User: The target is the ATP synthase epsilon chain from Bacillota bacterium.

Target sequence: MGSLRLRIVTPHQELLDDNVEMVILPGSEGELGVYPGHIPLVTTLRDGEIQAGKGEKERRFRVSGSWAKISSEQVIVLAREAELLDGVNR

Starting antibody Fv, numbered sequentially along VH and along VL: VH: QVQLKESGPGLVAPSQSLSITCTVSGFSLTSYFVSWIRQPPGKGLEWLGVIFWNGFTAYNSAFLSRLSISKDNSKSQVFLKMNSLQTDDTAIYYCVREGYDDDYVWGAGTTVTVSS VL: DVLMTQTPLSLPVSLGDQASISCRSSQSLNSLFSGAYLEWYLQKPGQSPQLLIYKASNRASGVPDRFSGSGSGTDFTLKINRVEAEDLGLYYCFQELYPTYTFGGGTKLEIK

A model of the two together, with the target as the first chain:
């Protein structure tokens, strides 16, 4: 119950498939925080960064041309381009 | 060589459903994604939707309620289903392998006429 | 949806002329990675569309260098330096940044 399956997928690869406490998405109307139990939502994302989890396990991804499909237990990000950011770009 | 071939019903009555099969060769549906685009007679191109290599889909918002895209990786086939057809759904329907940069291959298209 | 406005709708030319086609989007097509997600297609009579330019300015494989794309943000241009007979047909711009992905209305390049 306290985790969310987050998948980040591009045409060529799956960059992430992991359980996280939460995700912050660059929604078209502003940052969108998603926790387990979020209502169903399909939304476009503007170019920006996804924050997967927080604290020491936090990972950040740069995305372009993307959607998010959100459910109570899963978030799927479909991106035209995406990359994992290393600690330099935090 | 990479090829995509659309096979559809040709003629469909209004209010019925459309089913088109895109059969692909020369590549794996587990490595590429396929989109659907249509062109009404004498009009421009319209993007309908896409299915990713892992089976996830996204659709043109105008078609969300009546369009579905699926595939069978083992048969090398992608399927388009559209419900509640009207005469303005008459078009050439294309499947397109999409990749990165210029890695795009179009099918030859199949004409669907919606008429009583 | 992102509206793509393409001008002119018809472009009559003589062979050897320079041709220029404009495409304007209702939202910026620039990405954080590189370039803009703007493509140009040519559809010759009786054929499927063929990709000419991707990311606004890169020629697709096999496309002659008389074709060039330029622009960024919301304003994009396709130029054909010296039009040849095989260049005649319908030209479309296409944005692939924001779903729903959208085409421009098309430009018919034809002989005067």
């Amino acid at each position: 119950m306290g985790s969310l399956r987050l998948r980040i997928v591009t045409p060529h690869q799956e960059l992430l498939d992991d359980n996280v406490e939460m995700v912050i998405l660059p929604g078209s109307e502003g940052e969108l925080g998603v926790y387990p139990g979020h209502i169903p939502l399909v939304t476009t994302l503007r170019d920006g960064e996804i924050q997967a989890g927080k604290g020491e396990k936090e990972r950040r991804f740069r995305v372009s041309g993307s959607w998010a499909k959100i459910s109570s237990e899963q978030v799927i990000v479909l991106a035209r381009e995406a990359e994992l950011l290393d600690g330099v770009n935090r | 060589q990479v090829q995509l071939k659309e096979s559809g019903p040709g003629l469909v009555a209004p209010s019925q459903s459309l089913s088109i099969t895109c059969t692909v060769s020369g590549f794996s549906l587990t490595s590429y994604f396929v989109s659907w685009i249509r062109q009404p007679p004498g009009k421009g191109l319209e993007w309908l939707g896409v299915i990713f290599w892992n089976g996830f889909t996204a659709y043109n918002s105008a078609f969300l309620s009546r369009l579905s895209i699926s595939k069978d990786n083992s048969k090398s086939q992608v399927f388009l289903k559209m419900n509640s057809l009207q005469t303005d759904d008459t078009a050439i329907y294309y499947c397109v392998r999409e990749g990165y940069d210029d890695d795009y291959v179009w099918g030859a298209g199949t004409t669907v006429t919606v008429s009583s | 949806d992102v509206l793509m406005t393409q001008t002119p709708l018809s472009l009559p030319v003589s062979l050897g002329d320079q041709a220029s086609i404009s495409c304007r989007s209702s939202q910026s097509l620039n990405s954080l990675f590189s370039g803009a997600y703007l493509e140009w297609y040519l559809q010759k009579p009786g054929q499927s569309p063929q990709l000419l330019i991707y990311k606004a300015s890169n020629r697709a494989s096999g496309v002659p260098d008389r074709f060039s794309g330029s622009g960024s943000g919301t304003d994009f241009t396709l130029k054909i330096n010296r039009v040849e007979a095989e260049d005649l047909g319908l030209y479309y711009c296409f944005q692939e940044l924001y779903p729903t992905y959208t085409f421009g209305g098309g430009t018919k390049l034809e002989i005067k």

All structures and binding outcomes here are predictions, untested by experiment.

What happens in the first trial, VL Leu32 to Ile with VL Leu97 to Tyr?

Reply: It ranks higher than the start and becomes the running best. VL Ile32 keeps contact with target Asp47 and Arg62, trading Gly48 for packing and a backbone hydrogen bond at Ser64. VL Tyr97 still touches target Gly65 and adds a hydrogen bond to Asp47, which leucine's side chain cannot make. Either substitution could account for the gain.

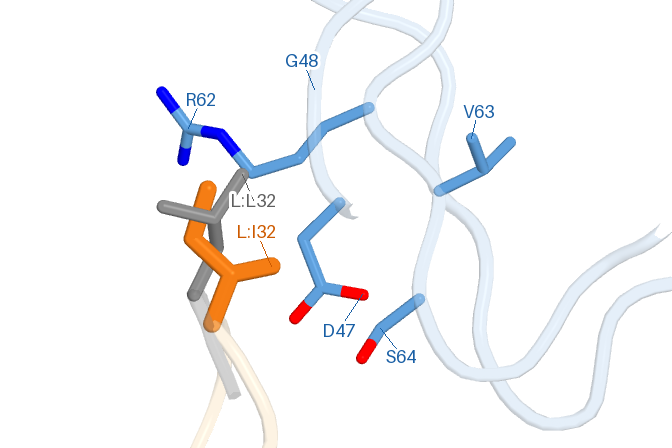
VL Leu32 to Ile, with the old side chain gray, the new one orange, and target residues including Asp47, Arg62 and Ser64 blue. The close-ups each come from a single predicted structure, whose polar contacts are dashed; the text goes by what most predictions agree on, which may be fewer bonds.

User: What about VH Trp53 to Met, VH Tyr100 to Leu and VL Phe33 to Met?

Reply: Predicted binding is much weaker, so none is kept. VH Trp53 spans target Val9, Pro11, Gln13 and Glu14 and hydrogen-bonds to the backbone of Thr10 and Pro11. Methionine, lacking the broad ring and its NH, covers less and loses those bonds. VH Leu100 only grazes target His12, where tyrosine packs. VL Met33 retains phenylalanine's contacts, making the VH substitutions the likelier causes.

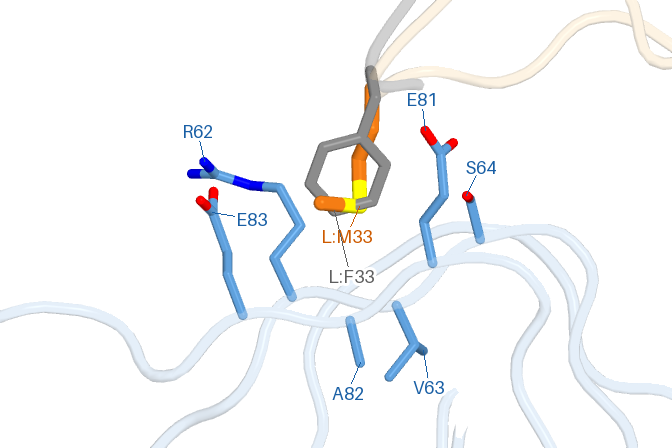
VL Phe33 to Met beside target Arg62 through Ser64 and Glu81 through Glu83.

User: And VH Phe33 to Leu, VL Tyr37 to Trp and VL Tyr97 back to Leu?

Reply: This ranks higher, and all three carry forward. VH Leu33 keeps target Pro11 but releases Thr10, while VH Phe52 picks up both. VL Trp37 holds target Arg80 and Glu81 but leaves Ser64 and Gly65. VL Leu97 gives up target Asp47 and lies against Ser64, Gly65 and Arg80. The neighboring side chains may fit together better, though no single substitution can be credited.

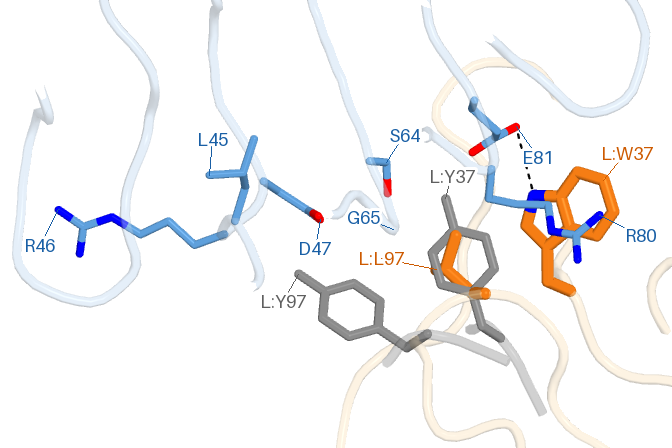
VL Tyr97 to Leu and VL Tyr37 to Trp near target Asp47, Ser64, Gly65, Arg80 and Glu81.

User: How do VH Tyr100 to Phe and VL Ser31 to Val fare?

Reply: They rank far lower and are dropped. In the running best, VH Tyr100 rests on target His12 and VL Ser31 hydrogen-bonds to target Glu81. Both substitutions remove a hydroxyl, and losing serine's bond may matter, but the variant cannot be placed reliably, so its contacts are unknown.

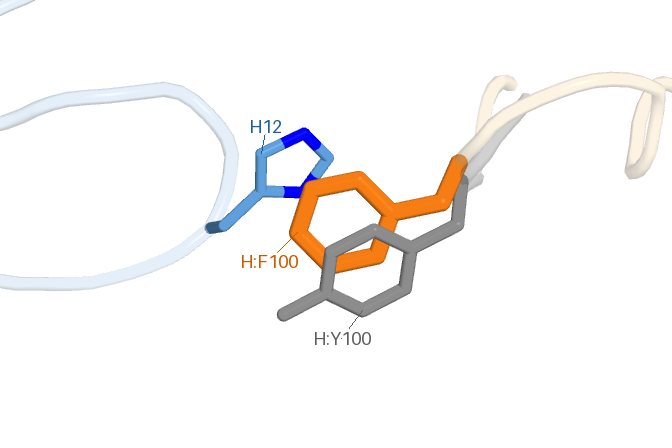
VH Tyr100 to Phe, overlaid on the earlier design's pose beside target His12.

User: What comes of VH Phe52 to Trp with VH Asn54 to Arg?

Reply: Predicted binding is about the same, so the running best stays. VH Trp52 covers target Val9, Thr10, Pro11 and Leu78 just as phenylalanine does. VH Arg54 replaces a marginal contact with a salt bridge to target Glu14, but repulsion from nearby target Arg7 may cancel the benefit.

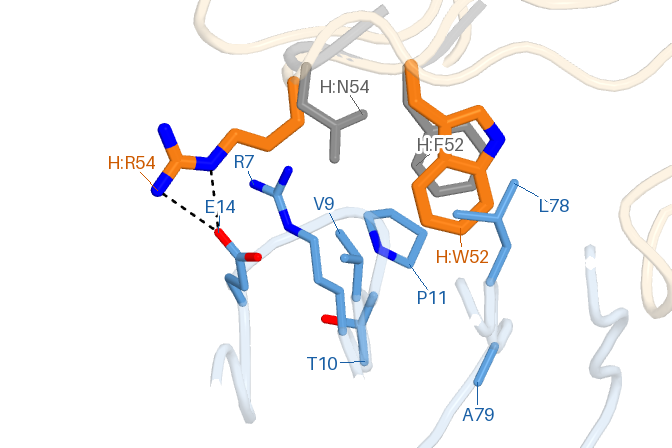
VH Phe52 to Trp and VH Asn54 to Arg near target Arg7, Val9, Pro11, Glu14 and Leu78.

User: What about VH Tyr100 to Asp and VL Phe33 to Tyr?

Reply: Predicted binding is stronger, giving a new running best. VH Asp100 hydrogen-bonds to target His12 in place of ring packing. VL Tyr33 stays against target Glu81 and Glu83, reaches Arg62, and adds a hydrogen bond to Glu83 and a backbone bond to Glu81. Both substitutions plausibly help by giving polar target residues polar partners.

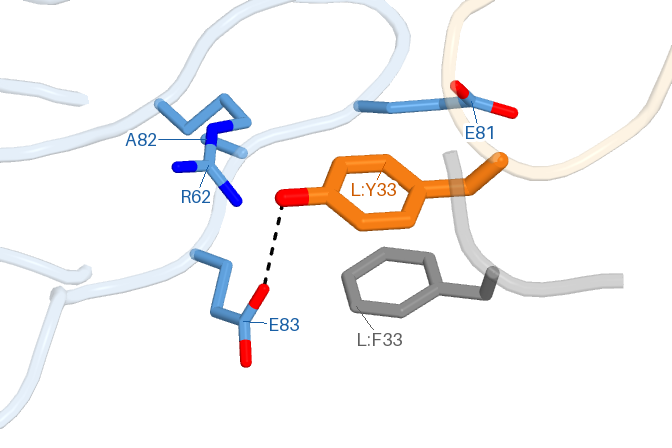
VL Phe33 to Tyr among target Arg62, Glu81, Ala82 and Glu83.

User: And VH Tyr59 to Thr with VL Glu96 to Ser?

Reply: The pair ranks higher and is carried forward. Neither residue at VH 59 makes lasting target contact. VL Ser96 keeps the backbone hydrogen bond to target Arg80 but loses glutamate's packing and salt bridge, while VH Glu98 gains a bridge to that arginine. One acidic partner may be enough there, although an indirect effect of VH Thr59 is also possible.

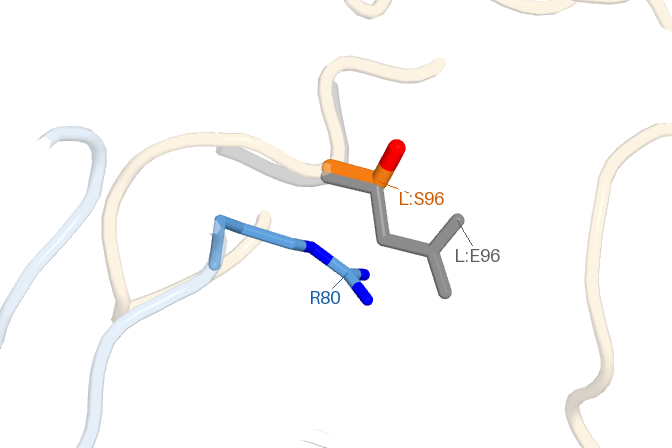
VL Glu96 to Ser beside target Arg80.

User: How about VH Glu98 to Asp and VL Tyr101 to Glu?

Reply: The ranking is essentially unchanged, and neither is kept. The shorter VH Asp98 preserves the salt bridge to target Arg80, and VL Glu101 adds another where tyrosine hardly reaches. Extra negative charge around this arginine seems to bring little.

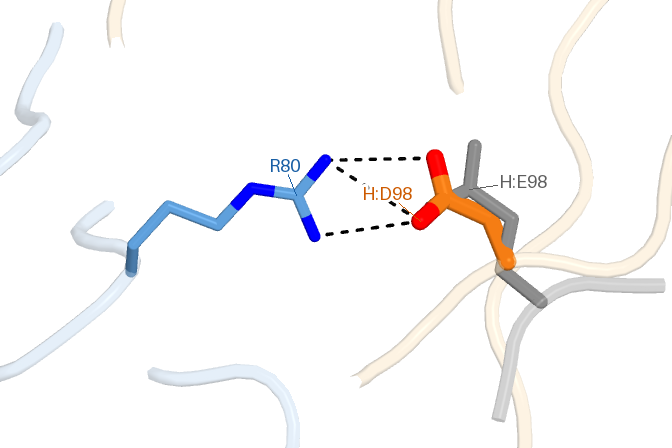
VH Glu98 to Asp beside target Arg80.

User: What do VH Leu33 to Ile and VL Tyr101 to Val do?

Reply: They rank far below the running best, which stands. VH Ile33 still meets target Pro11, and VL 101 remains at the fringe of target Arg80, so direct contacts do not explain the drop. Elsewhere, VL Ser34 and VL Pro99 lose backbone bonds to target Glu81 and Thr44, respectively, suggesting that the loops shift.

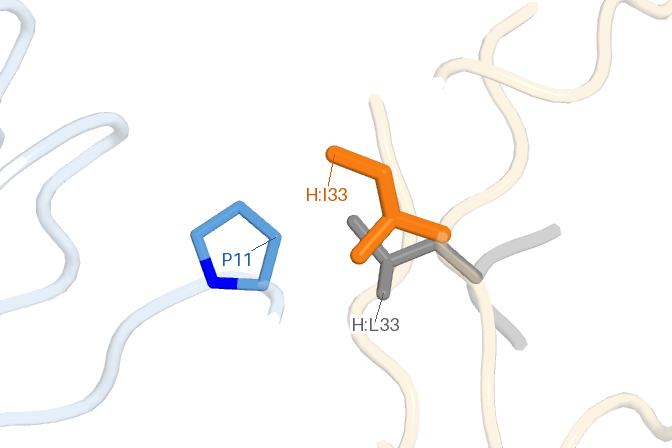
VH Leu33 to Ile beside target Pro11.

User: And VL Trp37 to His with VL Pro99 to Trp?

Reply: Predicted binding is weaker, so both are dropped. VL His37 keeps the packing against target Arg80. VL Trp99 extends from target Trp67 to Leu78, Ala79 and Arg80, but loses proline's backbone bond to Thr44. Neighboring VL Tyr98 also leaves target Thr44 and Asp47, so proline may be holding this loop in a useful shape.

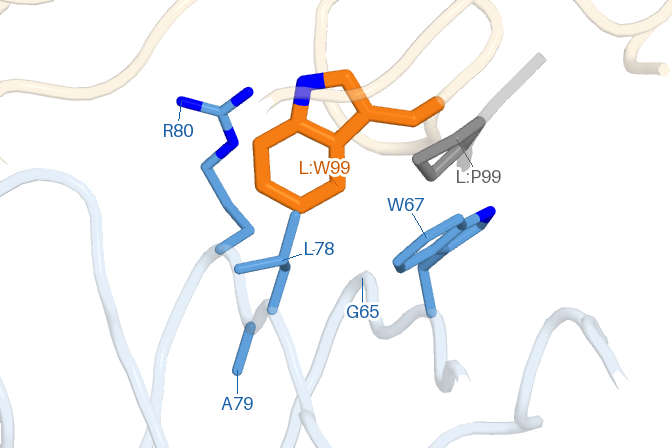
VL Pro99 to Trp near target Trp67, Leu78, Ala79 and Arg80.

User: What if VL Trp37 returns to Tyr and VL Ser96 to Glu?

Reply: That ranks lower, leaving the running best in place. VL Tyr37 adds packing and a hydrogen bond at target Glu81, and VL Glu96 regains its salt bridge to target Arg80. However, VL Ile32 loses target Asp47 and its bond to Ser64, and VL Tyr33 loses target Arg62. Those losses may outweigh the local gains.

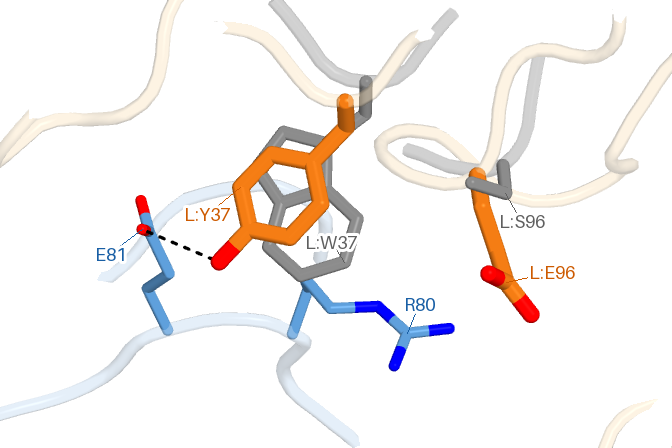
VL Trp37 to Tyr and VL Ser96 to Glu beside target Arg80 and Glu81.

User: How do VH Asn54 to Tyr, VH Thr57 to Pro and VL Tyr101 to Asn fare?

Reply: Much weaker predicted binding rules them out. VH Tyr54 firms up a glancing contact with target Val9, while VH 57 and VL 101 only brush the target before and after. VH Phe56 loses target Val9, and VL Ile32 loses target Asp47 and its bond to Ser64. Proline might distort the VH loop, or VL Tyr101 might support its neighbors, but the trial cannot separate these.

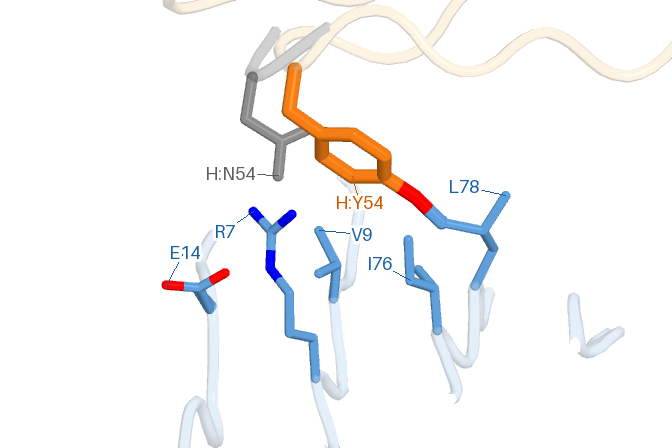
VH Asn54 to Tyr near target Arg7, Val9 and Glu14.

User: What about VH Leu33 to Thr and VH Phe56 to Leu?

Reply: The design ranks lower and is set aside. The smaller, more polar VH Thr33 nearly loses leucine's contact with target Pro11. VH Leu56 touches the same target residues as phenylalanine: Arg7, Val9, Ile76 and Leu78. Reduced nonpolar coverage at either site could be responsible.

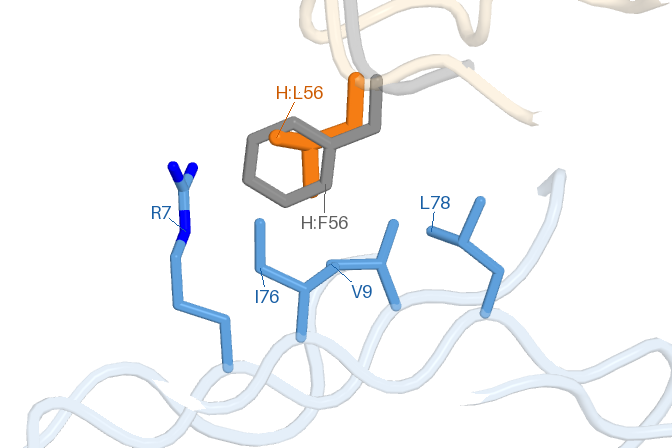
VH Phe56 to Leu against target Arg7, Val9, Ile76 and Leu78.

User: And VH Phe52 to Gly with VL Ser96 to Gly?

Reply: Predicted binding is far weaker, and neither is kept. Without its ring, VH 52 no longer covers target Val9, Thr10, Pro11 and Leu78. VL Gly96 retains the backbone bond to target Arg80, although VH Glu98 loses its salt bridge there. The uncovered hydrophobic patch is a likely cause, perhaps alongside added flexibility.

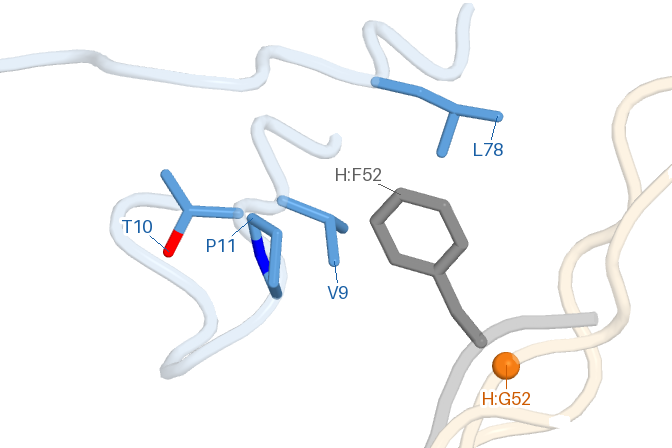
VH Phe52 to Gly beside target Val9, Thr10, Pro11 and Leu78.

User: What happens with VH Phe52 to Asp, VH Tyr104 to Phe and VL Tyr33 to Trp?

Reply: The variant ranks far lower and is dropped. No dependable complex emerges, so only the old contacts offer clues. VH Asp52 would bring charge to a largely hydrophobic patch, and VL Trp33 could disrupt tyrosine's hydrogen bond to target Glu83. VH Tyr104 only skims target Arg80, leaving its role unclear.

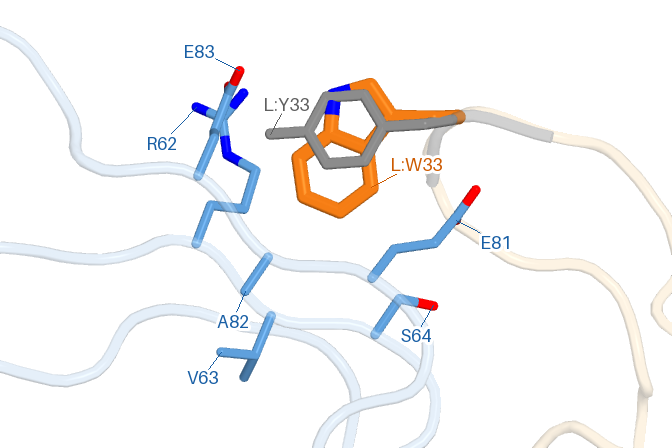
VL Tyr33 to Trp with target Arg62, Ser64, Glu81 and Glu83.

User: Which design is best overall, and what does this target want?

Reply: The design from the seventh trial is best, ranking far higher than the start. In VH it carries Phe33 to Leu, Tyr59 to Thr and Tyr100 to Asp; in VL, Leu32 to Ile, Phe33 to Tyr, Tyr37 to Trp and Glu96 to Ser.

Final sequence: VH: QVQLKESGPGLVAPSQSLSITCTVSGFSLTSYLVSWIRQPPGKGLEWLGVIFWNGFTATNSAFLSRLSISKDNSKSQVFLKMNSLQTDDTAIYYCVREGDDDDYVWGAGTTVTVSS VL: DVLMTQTPLSLPVSLGDQASISCRSSQSLNSIYSGAWLEWYLQKPGQSPQLLIYKASNRASGVPDRFSGSGSGTDFTLKINRVEAEDLGLYYCFQSLYPTYTFGGGTKLEIK

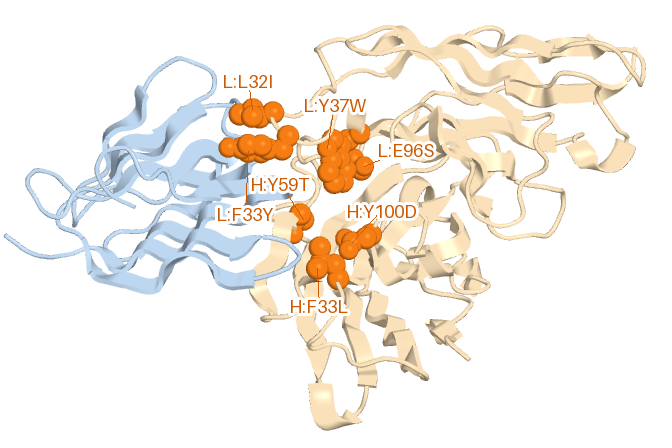
The final complex, with the target pale blue, the binder pale orange and side chains that differ from the start as orange spheres.

The predictions favor aromatic residues at VH 52, 53 and 56, with leucine at VH 33, over the patch around target Val9, Pro11 and Leu78. Polar sites suit polar partners: VH Asp100 for target His12, an acid at VH 98 for target Arg80, and VL Ser31, Tyr33 and Ser34 around target Glu81 and Glu83. VL Ile32, Trp37 and Leu97 supply packing, with a small serine at VL 96, while VL Tyr98 and Pro99 engage target Thr44, Asp47 and Trp67.

The predictions argue against glycine or aspartate at VH 52, small replacements for VL Tyr101 and bulk at VL 99, and show no gain from more acids around target Arg80. Because every trial combines substitutions, these preferences for individual positions remain inferences.